A protein surface crowded with charges poses a chemical problem: acids and bases lie side by side, and a binder must compensate for the water it strips from each. Here that surface spans helices, loops and a short stretch of strand in a DUF4157 domain-containing protein from Streptomyces.

Target sequence, possibly a single domain: MKLTVTTHKVSGYRQTQRTAQYLADQAGRLVARSVSGRMPDVQIVLTTARGLAELATAAEAELAGGVDKRALSREMRHAVREARDVAGRAVPLVDGSVLVLVNVDQHRTPDDFAVTLVHELVHAMQFSRKGVSGRIIRDRRHCFGVERQTRRQAREHERLMREEENEAYGREFLARQLIAAAA

Starting minibinder, 70 residues: IYFRPAFGGDPEEQLRRLRRKLRELERIIEELLRSGSPEDRREAYYYRRRYRRLLLRFDHRLRQYEEEQR

Folding the sequences together gives this model.
């Protein structure tokens, strides 16, 4: 696995970026040994709420394929509205790696950041499990209007999505180990 | 999807903010469904998905708060 930390539309972040890279490497190892699956390569991007929305929507549109401009604009507007309330987001990429987006304005301490990293890296592990990316692609294609999924498929996606979020929340306690080790 | 924690670190305030957002989404969904138009039904579908995600976060935050009160 290779975890990289970069920035997007944030400045004066170099020292925090070094700390973030260290925490990301530790979180990656901790999650990889605590959660089933295989940790993929992960691109962690420290950004703003708007940057998070823009990068997530662009990545999801690419994942869906065939997205027209009107659908992209609609989904972008939804993402921007939601982004103020989002600390982090994980998006599978077409190459099999994972994009993790972090809204820096929602993180006051390294502790906040560590919790977000653990949560999103659990999603990265989930994306490597058989069938998960394909299901996510199908849902994204439906949302972008590229190809409709059935009502049964939509209900199953929502059920599995809920289980995946429960797993990620249920592992957030692991962040305490990262904080203790850094002390 | 990881939702924004409340600044200031007060767990009760975080729960109040989450409740307020949930109620706001409920009102929006009700208005959209009352309209009955196909466009508003599609928009209601989007807000229902947001509501489910936020409700899940609220449930987890509430459980954490109750554990901390022991």
């Amino acid at each position: 696995m290779k975890l990289t930390v970069t920035t997007h539309k944030v400045s004066g972040y170099r020292q925090t970026q070094r700390t973030a890279q260290y925490l990301a490497d530790q979180a990656g190892r901790l999650v990889a040994r605590s959660v089933s699956g295989r940790m993929p390569d992960v691109q962690i991007v420290l950004t703003t709420a708007r940057g998070l929305a823009e990068l997530a929507t662009a990545a999801e549109a690419e994942l869906a394929g065939g997205v027209d401009k009107r659908a992209l604009s609609r989904e972008m507007r939804h993402a921007v509205r939601e982004a103020r309330d989002v600390a982090g987001r994980a998006v599978p990429l077409v190459d099999g790696s994972v994009l993790v987006l972090v809204n820096v304005d929602q993180h006051r301490t390294p502790d906040d950041f560590a919790v977000t990293l653990v949560h999103e890296l659990v999603h990265a592990m989930q994306f490597s499990r058989k069938g998960v990316s394909g299901r996510i692609i199908r849902d994204r294609r439906h949302c972008f209007g590229v190809e409709r999924q059935t009502r049964r498929q939509a209900r199953e996606h929502e059920r599995l999505m809920r289980e995946e979020e429960n797993e990620a929340y249920g592992r957030e306690f692991l962040a305490r180990q990262l904080i203790a080790a850094a002390a | 999807i990881y939702f924004r924690p409340a600044f200031g670190g007060d767990p009760e305030e975080q729960l109040r903010r989450l409740r307020r957002k949930l109620r706001e989404l409920e009102r929006i969904i009700e208005e959209l469904l009352r309209s009955g138009s196909p466009e508003d039904r599609r928009e209601a579908y989007y807000y229902r998905r947001r509501y489910r995600r936020l409700l899940l976060r609220f449930d987890h935050r509430l459980r954490q708060y109750e554990e901390e009160q022991r």

All structures and binding changes described here are computed predictions, with nothing measured at the bench. Each variant is made from, and compared with, the best design so far, called the template.

## Variant 1: F3K

The binder's F3, on its strand, rests against target D85 and V86. With lysine there, the predicted effect is negative. K3 only grazes the target, suggesting that a flexible, charged chain substitutes poorly for the ring's packing.

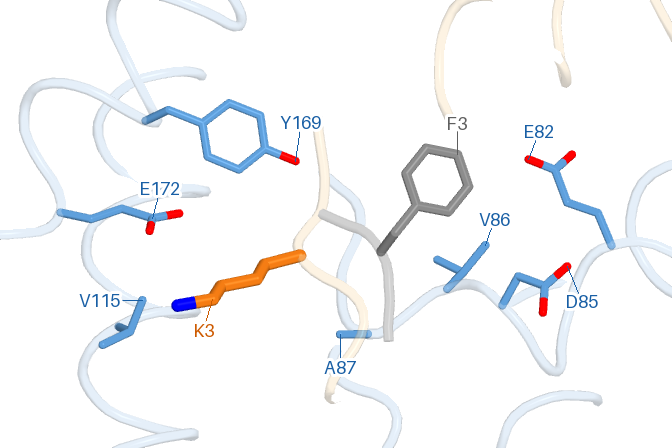
F3K near target D85 and V86, with the old side chain gray, the new one orange and target residues blue. Only one of the repeated predictions is pictured each time, with dashes for its possible hydrogen bonds; the text goes by what most predictions agree on, which may be fewer bonds.

## Variant 2: F3E, L33E, L56I

Binder F3 contacts target D85 and V86, L33 in the first helix has no steady partner, and L56 in the second meets target R162 and E165. The combined predicted effect is negative. E3 forms a salt bridge with target R89, E33 stays unengaged, and I56 keeps leucine's partners. Losing the ring may again matter, but no replacement is isolated.

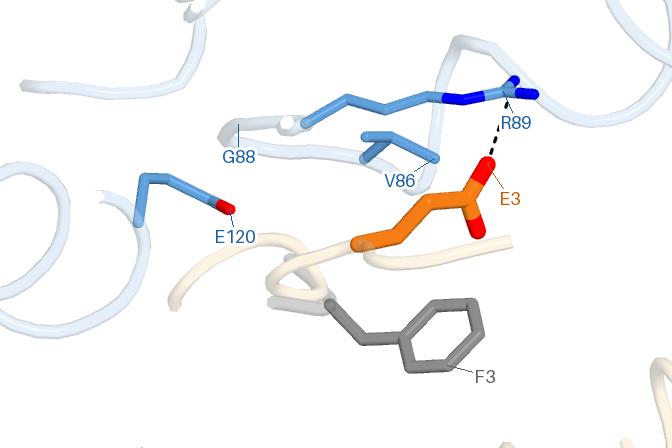
F3E near target V86 and R89, with the old binder overlaid on the new pose.

## Variant 3: R49E

From the binder's second helix, R49 forms salt bridges with target D139 and E158, close to target R140. Reversing its charge has a strongly negative predicted effect. No reliable binding pose emerges, plausibly because an acid now faces the acids that arginine paired with.

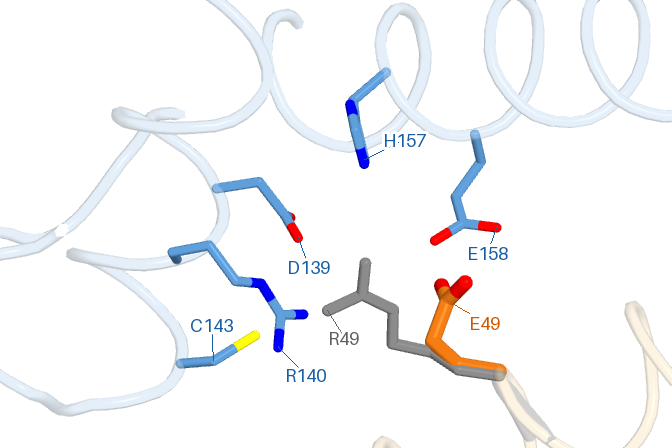
R49E overlaid on the earlier pose, near target D139, R140 and E158.

## Variant 4: R4Y

R4, on the binder's strand, only brushes target D85, V86, A87 and Q106. The predicted effect is positive, and R4Y enters the template. Y4 makes backbone hydrogen bonds with target A87 and G88, lies against T116, H119 and Y169, and hydrogen-bonds to E172. A ring with a polar tip probably suits this mixed surface and helps seat the strand.

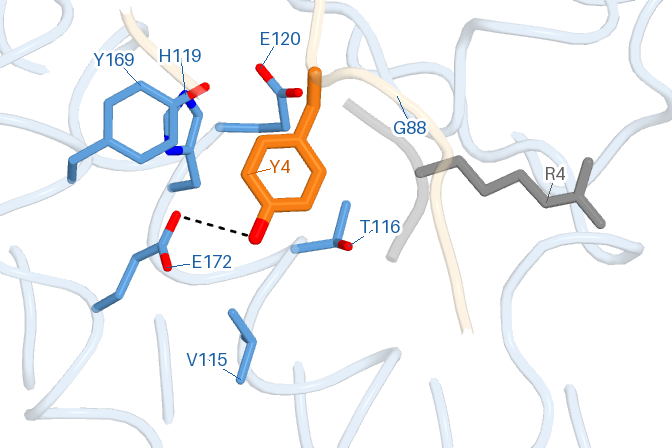
R4Y near target H119, Y169 and E172, with the old binder overlaid on the new pose.

## Variant 5: E43Y, Y47F, R53K

Along the binder's second helix, E43 engages target H78 and R81, Y47 hydrogen-bonds to R81, and R53 meets target E158 and M161. Together the replacements have a large negative predicted effect. The binder cannot be placed with confidence. Removing both the carboxylate and the hydroxyl that held R81 is a possible cause, though R53K may contribute.

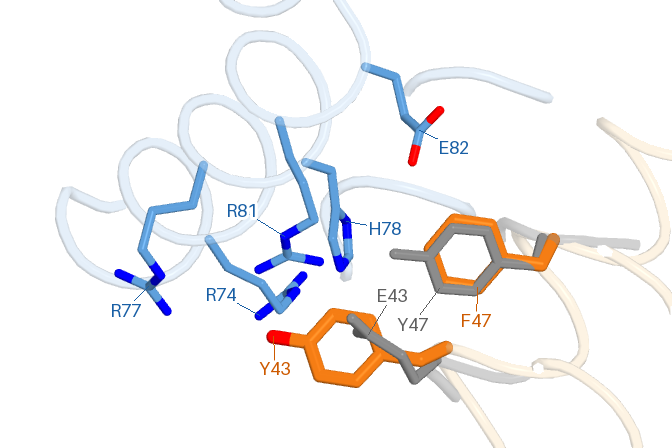
E43Y and Y47F overlaid on the earlier pose, near target H78 and R81.

## Variant 6: R53N

Binder R53 pairs with target E158 and leans on M161. The predicted effect is about neutral, so the template stands. N53 hydrogen-bonds to target E165 instead, which suggests that this salt bridge is replaceable.

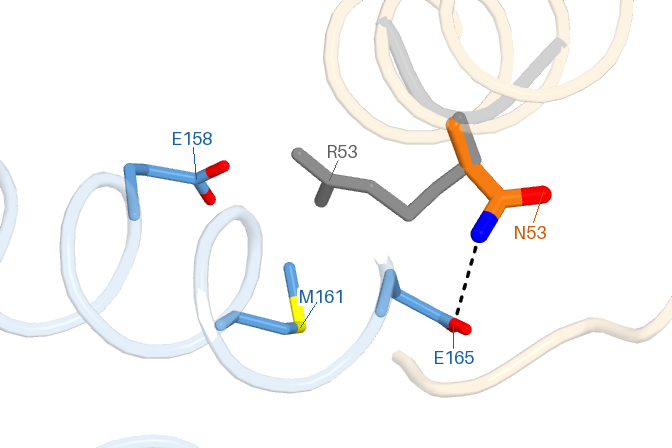
R53N beside target E158, M161 and E165.

## Variant 7: Y46D

Y46, in the binder's second helix, lies against target H78 and hydrogen-bonds to its backbone. For aspartate, the predicted effect is sharply negative, and no dependable pose remains. The short acid probably cannot reproduce the ring's packing and may be repelled by target E75 and E82.

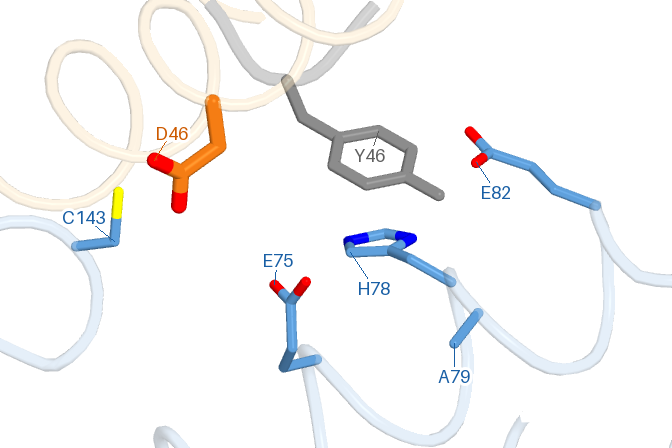
Y46D beside target E75, H78 and E82.

## Variant 8: K21R

In the binder's first helix, K21 forms salt bridges with target E82 and D85. The replacement has essentially no predicted effect, and lysine stays. R21 retains D85 but loses E82 and approaches the positive target R84. New salt bridges elsewhere may offset those costs.

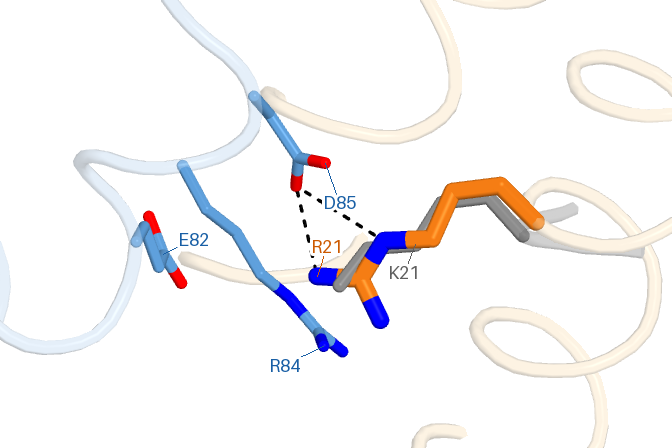
K21R beside target E82, R84 and D85.

## Variant 9: Y4H, R49N, R57K

Binder Y4 pairs with the target strand and reaches E172, R49 bridges target D139 and E158, and R57 in the second helix touches target Y169. The predicted effect is strongly negative. H4 loses the bonds to G88 and E172, N49 scarcely reaches E158, and K57 still touches Y169. The losses at positions 4 and 49 are both plausible causes, but their shares are unknown.

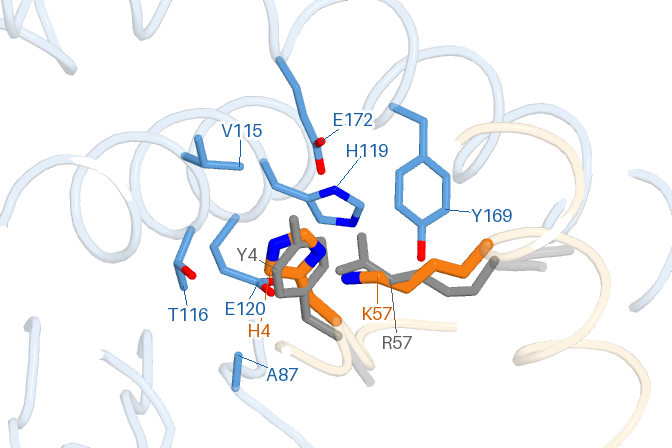
Y4H and R57K among target A87, H119, Y169 and E172.

## Variant 10: A6Q, E43Q, R53E

The binder's loop residue A6 bonds backbone to backbone with target D85, while E43 engages target H78 and R81, and R53 pairs with target E158. A large negative predicted effect follows, leaving the pose uncertain. Neutralizing E43 and placing an acid near E158 could both hurt, and a cost from Q6 cannot be excluded.

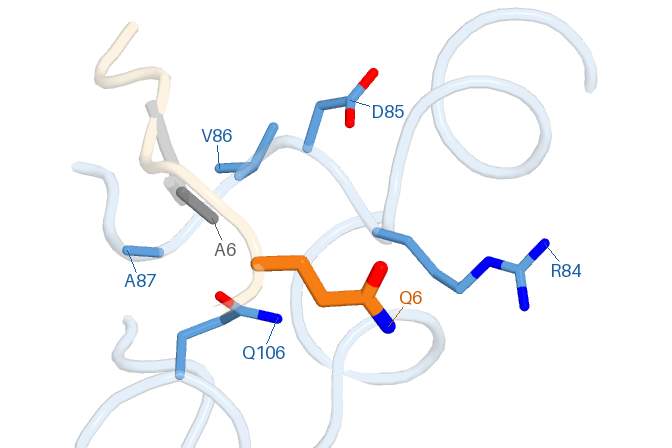
A6Q overlaid on the earlier pose, near target D85, V86 and Q106.

## Variant 11: Y46Q

Binder Y46 holds target H78 through packing and a hydrogen bond. Glutamine's predicted effect is negative. The pose shifts, and Q46 merely skims target E75 and C143. Since a neutral side chain falls short as well as an acidic one, tyrosine's size and reach probably matter.

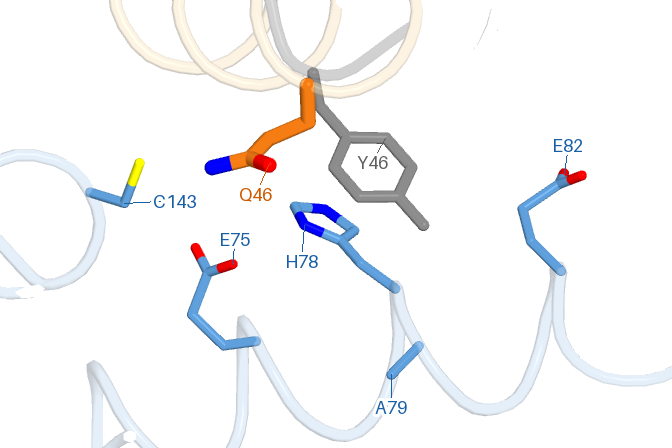
Y46Q beside target E75, H78 and C143.

## Variant 12: I1M, L56I, R57H

The binder's terminal I1 lightly touches target R89 and a few other residues. Binder L56 rests on target R162, E165 and Y169, and R57 also meets Y169. The predicted effect is strongly positive, and all three replacements join the template.

M1 settles against R89, I56 keeps R162 and E165, and H57 contacts E165 and hydrogen-bonds to Y169. Binder Y2 also gains a backbone bond with target A90. Both strand and helix may fit more closely, though no single replacement can take the credit.

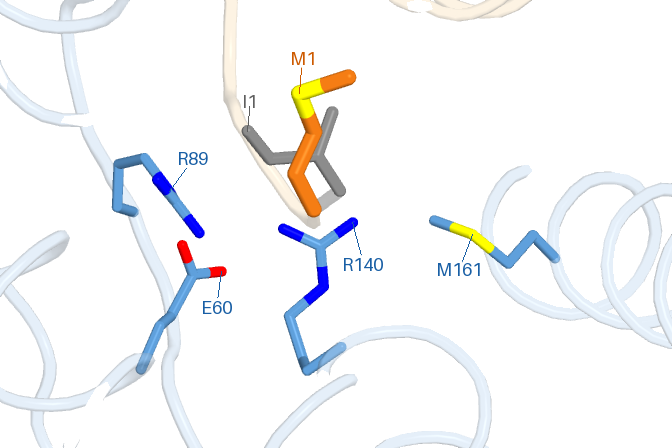
I1M beside target E60, R89, R140 and M161.

## Variant 13: F3W, R53M, R61F

Binder F3 now lies on target V86 and R89, R53 pairs with target E158, and R61 in the second helix hydrogen-bonds to target Y169. Here the predicted effect is negative. The new side chains preserve packing but give up the salt bridge and hydrogen bond, and binder R49 also loses E158. Those polar losses may outweigh the gains elsewhere.

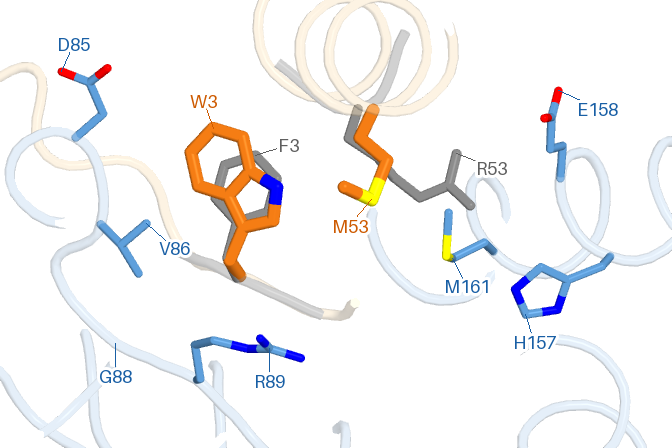
F3W and R53M among target V86, R89, E158 and M161.

## Variant 14: F7H

F7, in the binder's loop, sits against target H107 and V115. Histidine has a positive predicted effect and is carried forward. H7 keeps V115 while hydrogen-bonding to target T116 and the backbone of D112. A polar ring likely suits this spot because it can both pack and bond.

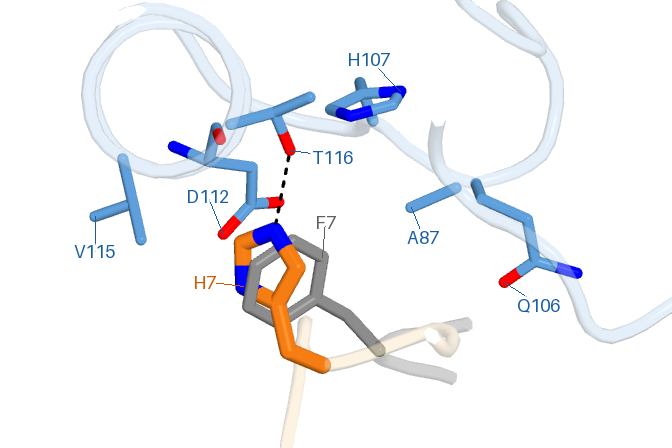
F7H beside target H107, D112, V115 and T116.

## Variant 15: A6I

Binder A6 bonds to the backbone of target D85 and touches Q106. The predicted effect is roughly neutral, so alanine remains. I6 keeps that bond and adds packing against target D85 and V86, but binder H7 loses its bond to D112, perhaps cancelling the gain.

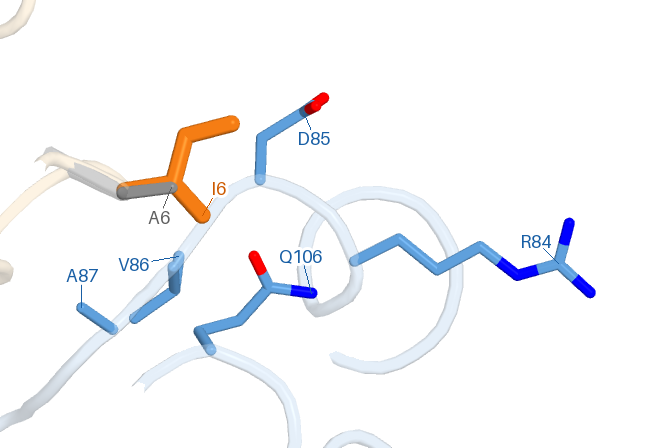
A6I beside target D85, V86 and Q106.

## What this target wants

The best design carries I1M, R4Y, F7H, L56I and R57H. Its predicted binding is far better than that of the starting design, and its interface is modelled with confidence.

Final sequence: MYFYPAHGGDPEEQLRRLRRKLRELERIIEELLRSGSPEDRREAYYYRRRYRRLLIHFDHRLRQYEEEQR

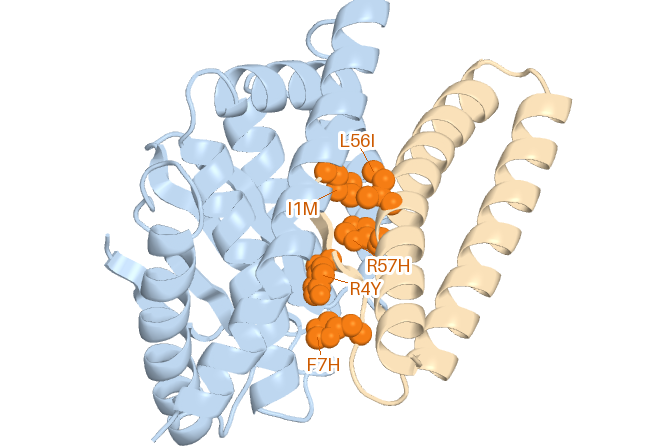
The final complex, with the target pale blue, the binder pale orange and side chains changed from the start as orange spheres.

The predictions favor a binder strand that pairs with the target backbone at A87, G88 and A90 and carries aromatic side chains. Binder Y2 nestles among target H123, F127, I136 and M161, although it is never varied here. Phenylalanine suits position 3, while rings that also hydrogen-bond suit position 4 (tyrosine) and loop position 7 (histidine).

On the binder's second helix, they favor tyrosine at 46 against target H78 and arginine at 49 facing target D139 and E158. Binder M1, I56 and H57 are supported as a group. Keeping E43, Y47 and R61 seems prudent, though that evidence comes only from combined replacements.

The predictions argue against a charge at binder position 3, an acid at 49, and smaller polar residues at 46. Binder positions 6, 21 and 53 each tolerate an alternative without benefit, a reminder that a new contact need not improve predicted binding when another is lost.